User: A tyrosine sits midway along a strand of my target, a DUF3889 domain-containing protein from Bacillaceae, and a 72-residue minibinder is modelled against it.

The target sequence is: MNKLSKILSLSLLLCLMIMTMNFQNVKAQQPDYAKWGQMAIGEIKKKYADSEVTEYEYLGRTTVSNSKSRDTFDFVVKKNTEKNIVRVYVFFNPQTNQLINIQTKLIQQ

The starting binder is: QNKKEKGDYYQVEYETPEGHIKNFFKFVPESKAKTEEERKKYLQKFVEELKKNGKIPKDAHKIRIVKSSFNQ

In silico complex, binder last:
């Protein structure tokens, strides 16, 4: 009796865990930004060569047109005692997977 | 003479509830972590530092650690 009750309780807990895992599995998946992220890192290191780059945040992908998409990244750039956020836009053709251009913008806080 | 310390860069990736992905760079010196087990422990300490410093939530659960091509 006690062992059967514990087995039923464990089964209920496993079912709850499966339900929560399934719930997380239906969340929107992020685009594979790795290629564009590496290009953004390269652009930041080129433009901010005298600065330290410690982290970035990928903000998502935006469709501009059928042949143009944009990945957005915010980089933390430190120079001397100053810390800035630099936004990098990577524009690419999603059909050919080719780079179009990269733009950067200093974000005022 | 080459004075650069030997080691590898890693990225700690954290997916936010808003659907963004934060990436934190960490250099792991070979002198501090020679085996894969030691590197895992070193990087786990870094994740705990990120939680302690408020960079990621203390209960964060969408964390990946990947070797990075980020250099110097």
């Amino acid at each position: 009796m006690n062992k059967l009750s514990k087995i039923l309780s464990l089964s209920l807990l496993l079912c709850l865990m499966i339900m929560t895992m399934n719930f997380q599995n239906v969340k929107a998946q992020q685009p594979d930004y790795a290629k564009w992220g590496q290009m953004a890192i390269g652009e930041i290191k080129k433009k901010y060569a005298d600065s330290e780059v410690t982290e970035y945040e990928y903000l998502g992908r935006t469709t501009v047109s059928n042949s143009k998409s944009r990945d957005t990244f915010d980089f933390v750039v430190k120079k001397n005692t100053e810390k800035n956020i630099v936004r990098v836009y990577v524009f690419f053709n999603p059909q050919t997977n080719q780079l179009i251009n990269i733009q950067t913008k200093l974000i005022q806080q | 003479q080459n004075k650069k310390e030997k080691g590898d860069y890693y990225q700690v990736e954290y997916e936010t509830p808003e659907g963004h992905i934060k990436n934190f760079f960490k250099f792991v010196p070979e002198s501090k972590a020679k085996t894969e087990e030691e590197r895992k422990k070193y990087l786990q300490k870094f994740v705990e530092e990120l939680k302690k410093n408020g960079k990621i939530p203390k209960d964060a659960h969408k964390i990946r650690i990947v070797k990075s091509s980020f250099n110097q």

How do the two meet?

Expert: That tyrosine is the target's Tyr56. The binder's second strand runs alongside it, with Ile21, Asn23 and Phe25 making backbone hydrogen bonds to target Tyr58, Tyr56 and Thr54, respectively. The binder's C-terminal loop lies against a target helix carrying Gln38, Ile41 and Lys45. Every structure and binding outcome here is a computed prediction, not a measurement.

User: What does E13K+S69T+Q72R do to the binder?

Expert: It scores far below the start. Binder Ser69 originally hydrogen-bonds to target Gln38, while Glu13 and Gln72 graze target Tyr33 and Lys45. The candidate has no reliable pose, so repulsion between its Arg72 and target Lys45 is only a guess.

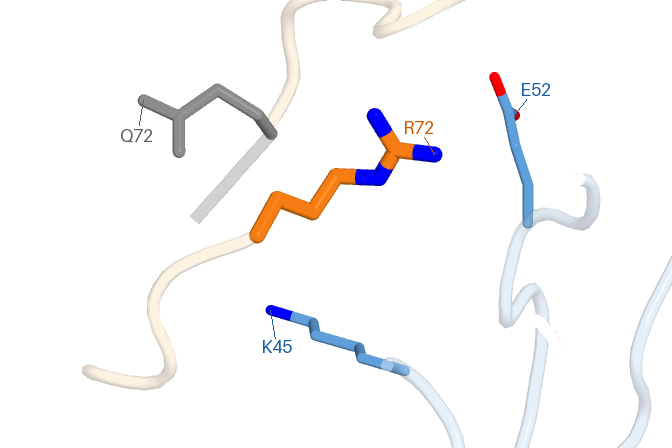
Q72R near target Lys45 and Glu52, with the old side chain gray, the new one orange and target residues blue. Dashes in these pictures mark polar contacts in a single prediction; only those that persist from model to model count as bonds in the text.

User: And Q11M+F25L?

Expert: Predicted affinity is much lower than at the start. Binder Phe25 originally spans target Ile41 and the stretch from Val53 to Tyr56, and binder Gln11 just reaches that tyrosine. This candidate cannot be placed with confidence either, leaving no new contacts to explain the drop.

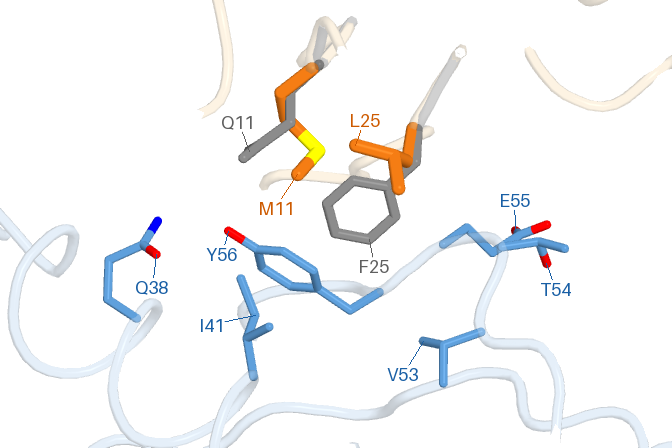
F25L and Q11M laid onto the earlier pose, near target Ile41, Val53 and Tyr56.

User: What about N23I+F24Y+F25L?

Expert: This candidate outperforms the start in silico and becomes the current lead. Binder Ile23 keeps the backbone bond and packing with target Tyr56, and Tyr24 rests on target Glu55 as phenylalanine does. Leu25 keeps its backbone bond but covers only target Val53 and Thr54. As the pose shifts, binder Gln11 gains a hydrogen bond to target Tyr56, and Ser69 loses its bond to target Gln38.

Beta-branched isoleucine favors strands and offers a nonpolar surface to an aromatic ring, which may explain the gain, although no replacement is isolated. F25L also appears in the previous candidate, so its companions evidently matter.

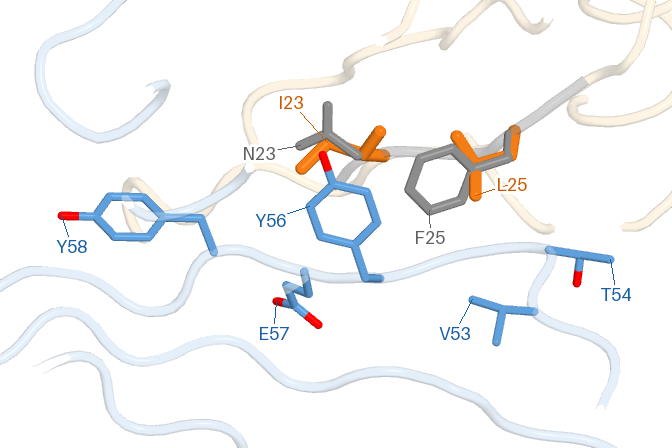
F25L and N23I beside target Val53, Thr54 and Tyr56, with the old binder laid onto the new pose.

User: Building on that lead, how does H20Q+K22F+F70Y fare?

Expert: It is predicted to be strongly deleterious. Binder His20 hydrogen-bonds to target Glu57 and lies against it and Leu59, whereas Gln20 hardly reaches the glutamate. Phe22 still touches target Glu57 but lacks lysine's complementary charge. Binder positions 70 and 25 both lose target Val53, though Leu25 gains target Ile41. Losses at either end of the paired strand could be responsible.

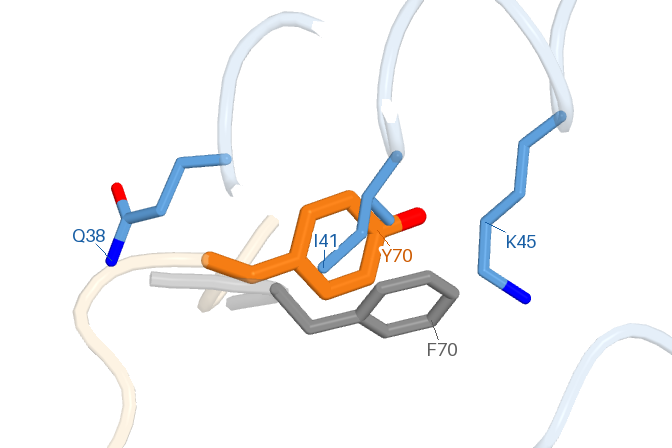
F70Y near target Gln38, Ile41 and Lys45, with the old binder laid onto the new pose.

User: What happens with H20S+I23A+L25R?

Expert: It scores below the current lead. Binder Ser20 and Ala23 keep their predecessors' partners, and Arg25 adds a hydrogen bond to the backbone of target Val53. The binder shifts and gains contacts with target Tyr56, but its Lys55 loses a salt bridge to target Glu55, and its Phe70 leaves target Lys45 and Val53. The new contacts apparently fail to repay those losses.

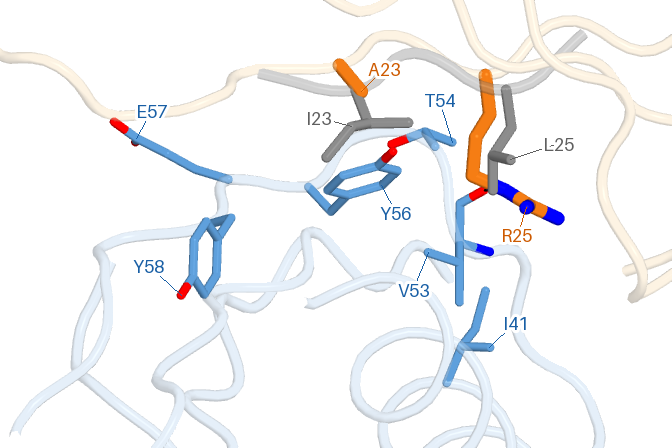
L25R and I23A beside target Val53, Thr54 and Tyr56.

User: And I21V+Y24H+F70Q?

Expert: These replacements are expected to hurt. Binder Val21 and His24 retain the existing contacts, but Gln70 only brushes the target helix, where Phe70 nestles against target Ile41, Lys45 and Val53. Binder Leu25 also loses that valine. A flexible, polar glutamine probably covers this largely nonpolar patch less well than a ring.

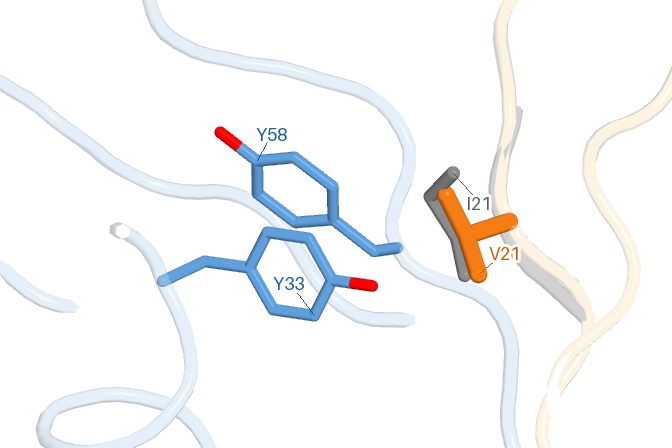
I21V against target Tyr33 and Tyr58, with the old binder laid onto the new pose.

User: How about I23N+L25F+S69L?

Expert: Predicted affinity falls far below the lead's. Binder Asn23 and Phe25 preserve the backbone pairing, Phe25 adds target Glu55 and Tyr56, and Leu69 sits more fully on target Gln38 and Ile41 than serine does. The contacts do not explain the fall, but undoing two of the lead's replacements may contribute.

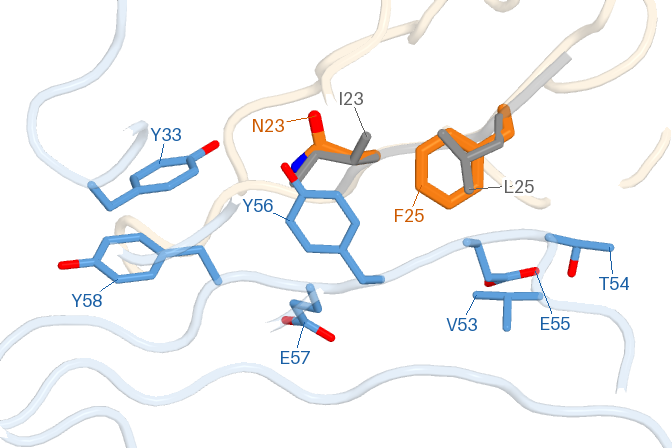
L25F and I23N along the target strand from Val53 to Tyr58.

User: What is the prediction for I21Y+K22Y+L25A?

Expert: It underperforms badly in silico. In the lead, binder Ile21 fits against target Tyr33 and Tyr58, Lys22 against target Glu57, and Leu25 against target Val53 and Thr54. Adding bulk at one end of the strand while removing it at the other may spoil the fit, but there is no dependable pose to check.

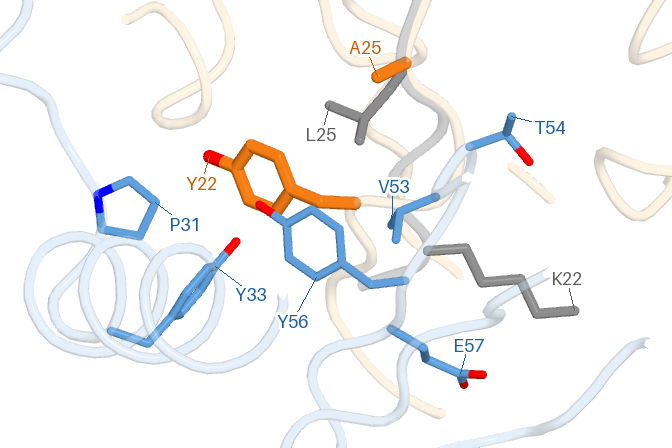
L25A and K22Y laid onto the earlier pose, near target Val53, Thr54 and Glu57.

User: And for E13F+L25F+Q72R?

Expert: It scores far below the current lead. Binder Phe13 makes fuller contact with target Tyr33, while Arg72 loses glutamine's faint touch on target Lys45. Phe25 reaches target Ile41, Glu55 and Tyr56, but neither it nor binder Phe70 covers target Val53. Touching more residues need not mean fitting better.

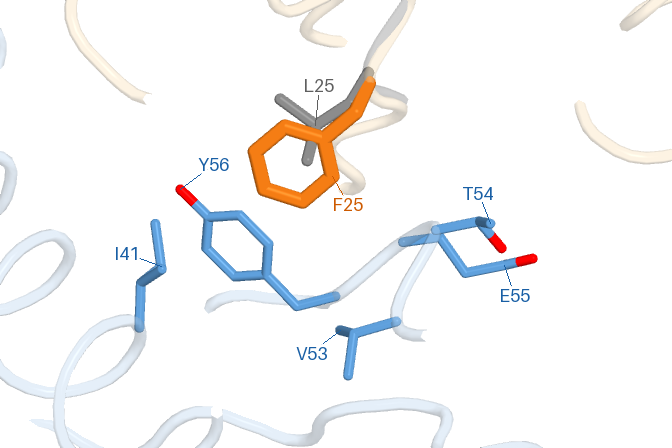
L25F near target Ile41, Val53 and Tyr56, with the old binder laid onto the new pose.

User: What comes of E13I+K22Q+L25Y?

Expert: A large drop in predicted affinity. Binder Ile13 only skims the target, Gln22 largely gives up lysine's contact with target Glu57, and Tyr25 trades target Val53 for Ile41. Despite some new contacts in the shifted pose, binder His20 loses its packing on target Glu57 and Leu59, and Phe70 loses target Val53. The larger ring at 25 may be unsettling the strand.

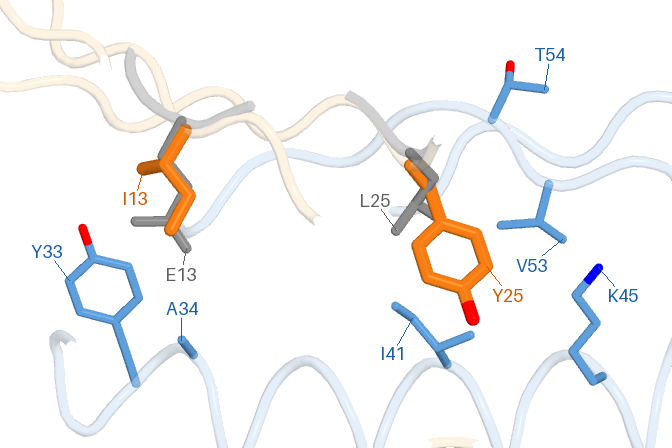
L25Y and E13I near target Tyr33, Ile41 and Thr54, with the old binder laid onto the new pose.

User: How does S69P+F70Y fare?

Expert: The pair is predicted to be beneficial, and this candidate becomes the current lead. Binder Pro69 settles onto target Gln38 and Ile41, which serine only grazes. Tyr70 keeps the ring's contacts with target Ile41, Lys45 and Val53, and in the adjusted pose its backbone hydrogen-bonds to that lysine.

Proline restricts the backbone and may hold the loop in a suitable shape. Neither replacement is tested alone, however, and F70Y also appears in an earlier candidate that scores poorly.

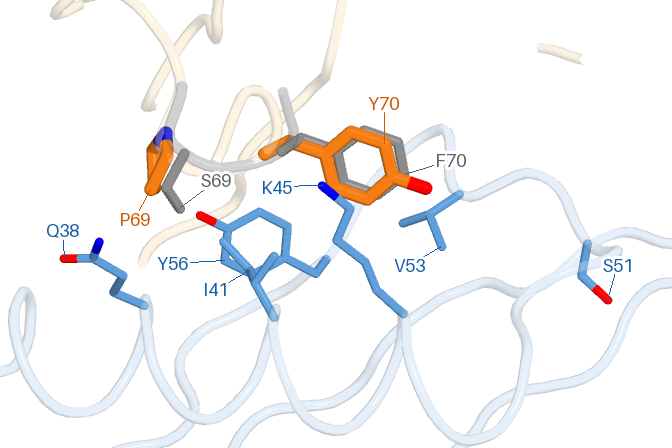
F70Y and S69P near target Gln38, Ile41, Lys45 and Val53, with the old binder laid onto the new pose.

User: From there, what does K51F+A60S+V66S do?

Expert: It underperforms the new lead in silico. None of the three original residues touches the target steadily. Afterwards, binder Phe51 reaches target Met19 and Ser66 brushes target Gln24. The pose moves, adding contacts elsewhere but costing binder His20 its packing and binder Lys55 its salt bridge. Reaching for outlying surface may pull the binder out of its better fit.

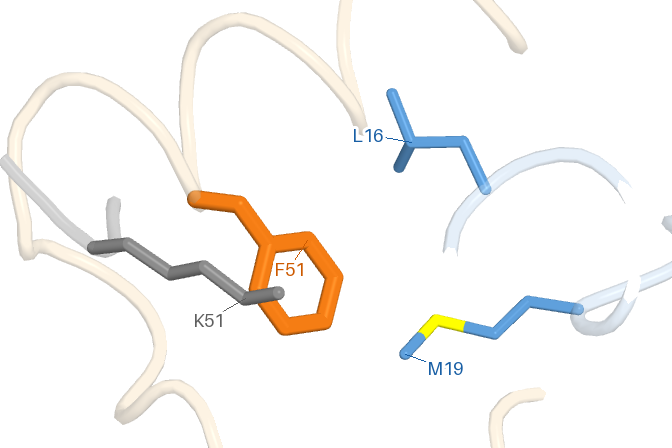
K51F beside target Leu16 and Met19.

User: And E37Q+I63V+Y70G?

Expert: Predicted affinity is lower. Binder positions 37 and 63 have no lasting target contact before or after. Gly70 gives up tyrosine's packing and backbone hydrogen bond, while binder Leu25 loses target Val53 and Pro69 loses target Ile41. This suggests that the ring also helps seat its neighbors.

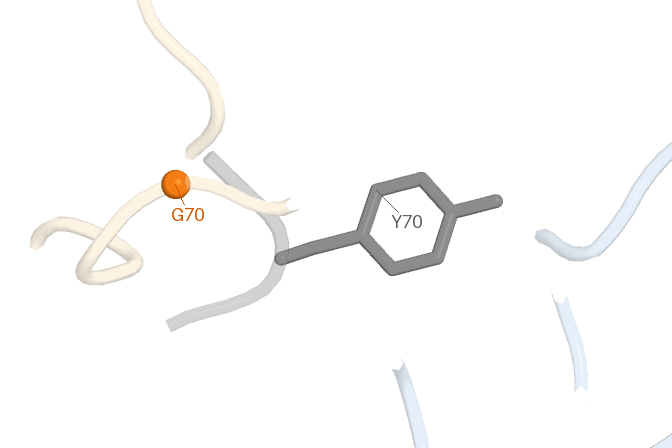
Y70G with the old binder laid onto the new pose and no target residue near enough to draw.

User: What about I23L+H61Y+I65S?

Expert: It is predicted to be neutral, so the lead stays. Binder Leu23 keeps isoleucine's backbone bond and packing with target Tyr56 and also touches target Glu57. Binder positions 61 and 65 remain off the interface. Leucine's apparent acceptability suggests that nonpolar bulk matters more at 23 than beta-branching.

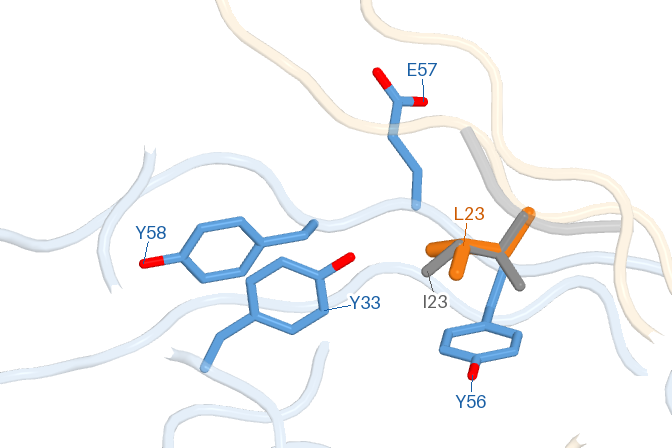
I23L among target Tyr33, Tyr56, Glu57 and Tyr58.

User: How does H20W+R64V+I65Y compare?

Expert: It is expected to hurt considerably. Binder Trp20 still lies on target Glu57 and Leu59 but lacks histidine's hydrogen bond to the glutamate. Val64 loses arginine's contact with target Pro31, and position 65 stays clear of the target. Either loss could matter, despite hydrogen bonds gained elsewhere.

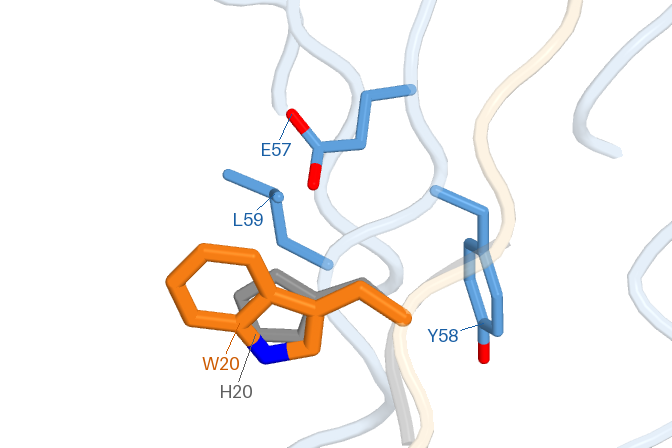
H20W beside target Glu57, Tyr58 and Leu59.

User: And I21L+Q44I?

Expert: This candidate scores below the lead. Binder Leu21 keeps the backbone bond to target Tyr58 and the packing on Tyr33, but no longer rests against Tyr58. Ile44, in the binder's helix, gains only a glancing contact with target Leu12. Since leucine and isoleucine are the same size, shape may be what counts at 21.

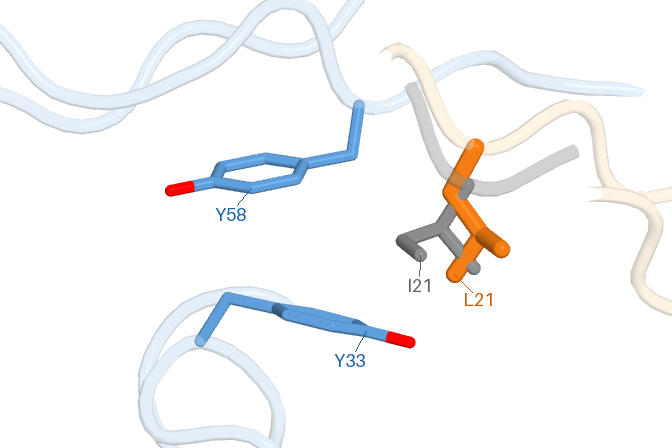
I21L beside target Tyr33 and Tyr58.

User: What does I21D+I23K+E48Q give?

Expert: Much lower predicted affinity. Binder Asp21 and Lys23 each hydrogen-bond to target Tyr33, but position 21 loses its packing on target Tyr33 and Tyr58 along with its backbone bond. Position 48 stays out of contact. Binder Lys22 takes over from Lys55 in the salt bridge to target Glu55, and Pro69 leaves target Gln38. Charged groups are costly to remove from water, which probably makes them poor partners for this aromatic surface.

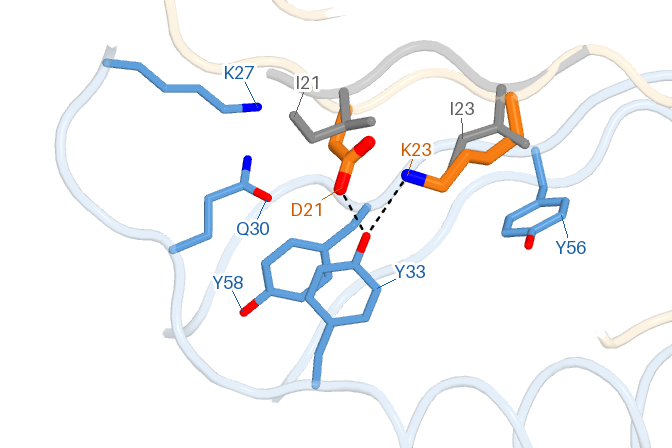
I21D and I23K near target Tyr33, Tyr56 and Tyr58, with the old binder laid onto the new pose.

User: How about I21V+L25F+R64F?

Expert: The combination is predicted to be highly deleterious. Binder Val21 keeps isoleucine's partners, Phe25 adds target Ile41 and Tyr56, and position 64 moves from target Pro31 to Lys27 as the pose shifts. The contacts offer no clear cause, though a ring at 25 again accompanies a large drop.

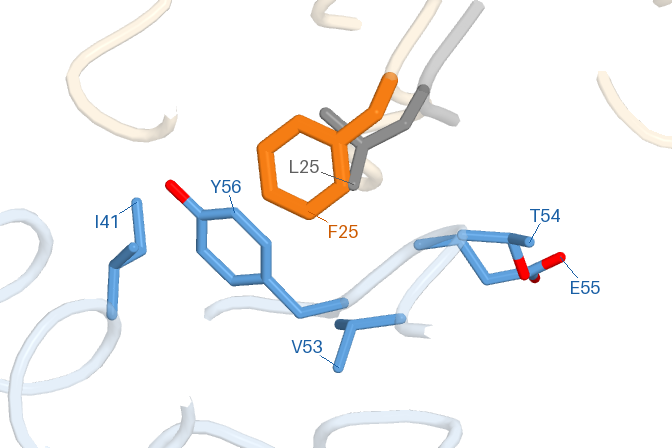
L25F among target Ile41, Val53, Thr54 and Tyr56.

User: And L25F+Y70Q?

Expert: It scores far below the current lead. Binder Gln70 touches and hydrogen-bonds to target Lys45 but abandons Ile41 and Val53. Binder Phe25 spreads onto target Ile41 and Tyr56, while binder Gln11 loses its hydrogen bond to that tyrosine. Both the ring removed at 70 and the ring added at 25 may contribute.

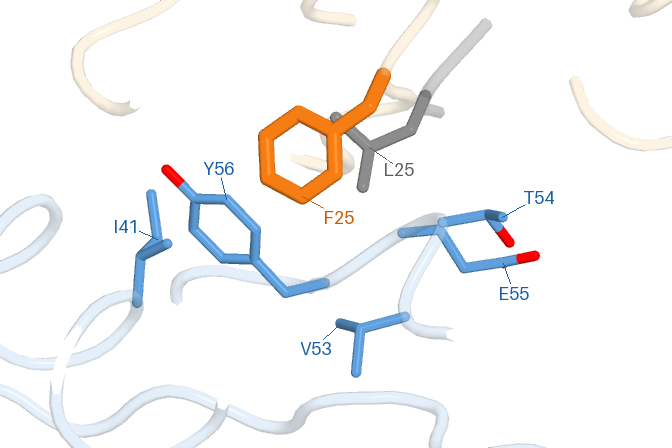
L25F beside target Ile41 and the strand from Val53 to Tyr56.

User: Which design comes out best overall?

Expert: The one carrying N23I+F24Y+F25L and S69P+F70Y, which scores far above the start and has a confidently predicted interface.

Its sequence is: QNKKEKGDYYQVEYETPEGHIKIYLKFVPESKAKTEEERKKYLQKFVEELKKNGKIPKDAHKIRIVKSPYNQ

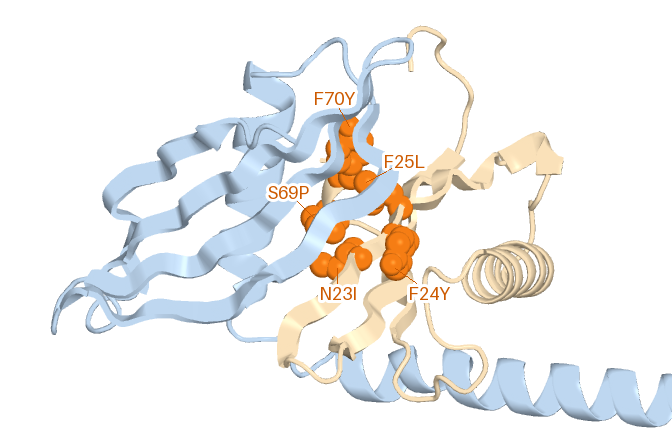
The whole final complex, with the target pale blue, the binder pale orange and side chains that differ from the start as orange spheres.

User: So what does this target want from a binder?

Expert: The predictions favor a strand whose positions 21, 23 and 25 pair with the backbone of target Tyr58, Tyr56 and Thr54 and carry medium-sized aliphatic side chains: isoleucine at 21, isoleucine or leucine at 23, and leucine at 25. Around that strand, the best design has Tyr24 resting on target Glu55 and Lys22 on target Glu57, with polar links from binder His20 to target Glu57, binder Gln11 to target Tyr56 and binder Lys55 to target Glu55. In the binder's loop, the predictions favor proline at 69 together with tyrosine at 70, covering target Gln38, Ile41, Lys45 and Val53.

Because the replacements come in groups, each preference is an inference. With that caution, the predictions argue against charges at 21 and 23, replacing His20, exchanging Leu25 for an aromatic residue, and removing the ring at 70. They also disfavor extra contacts gained at the cost of packing on target Val53 or on Glu57 and Leu59.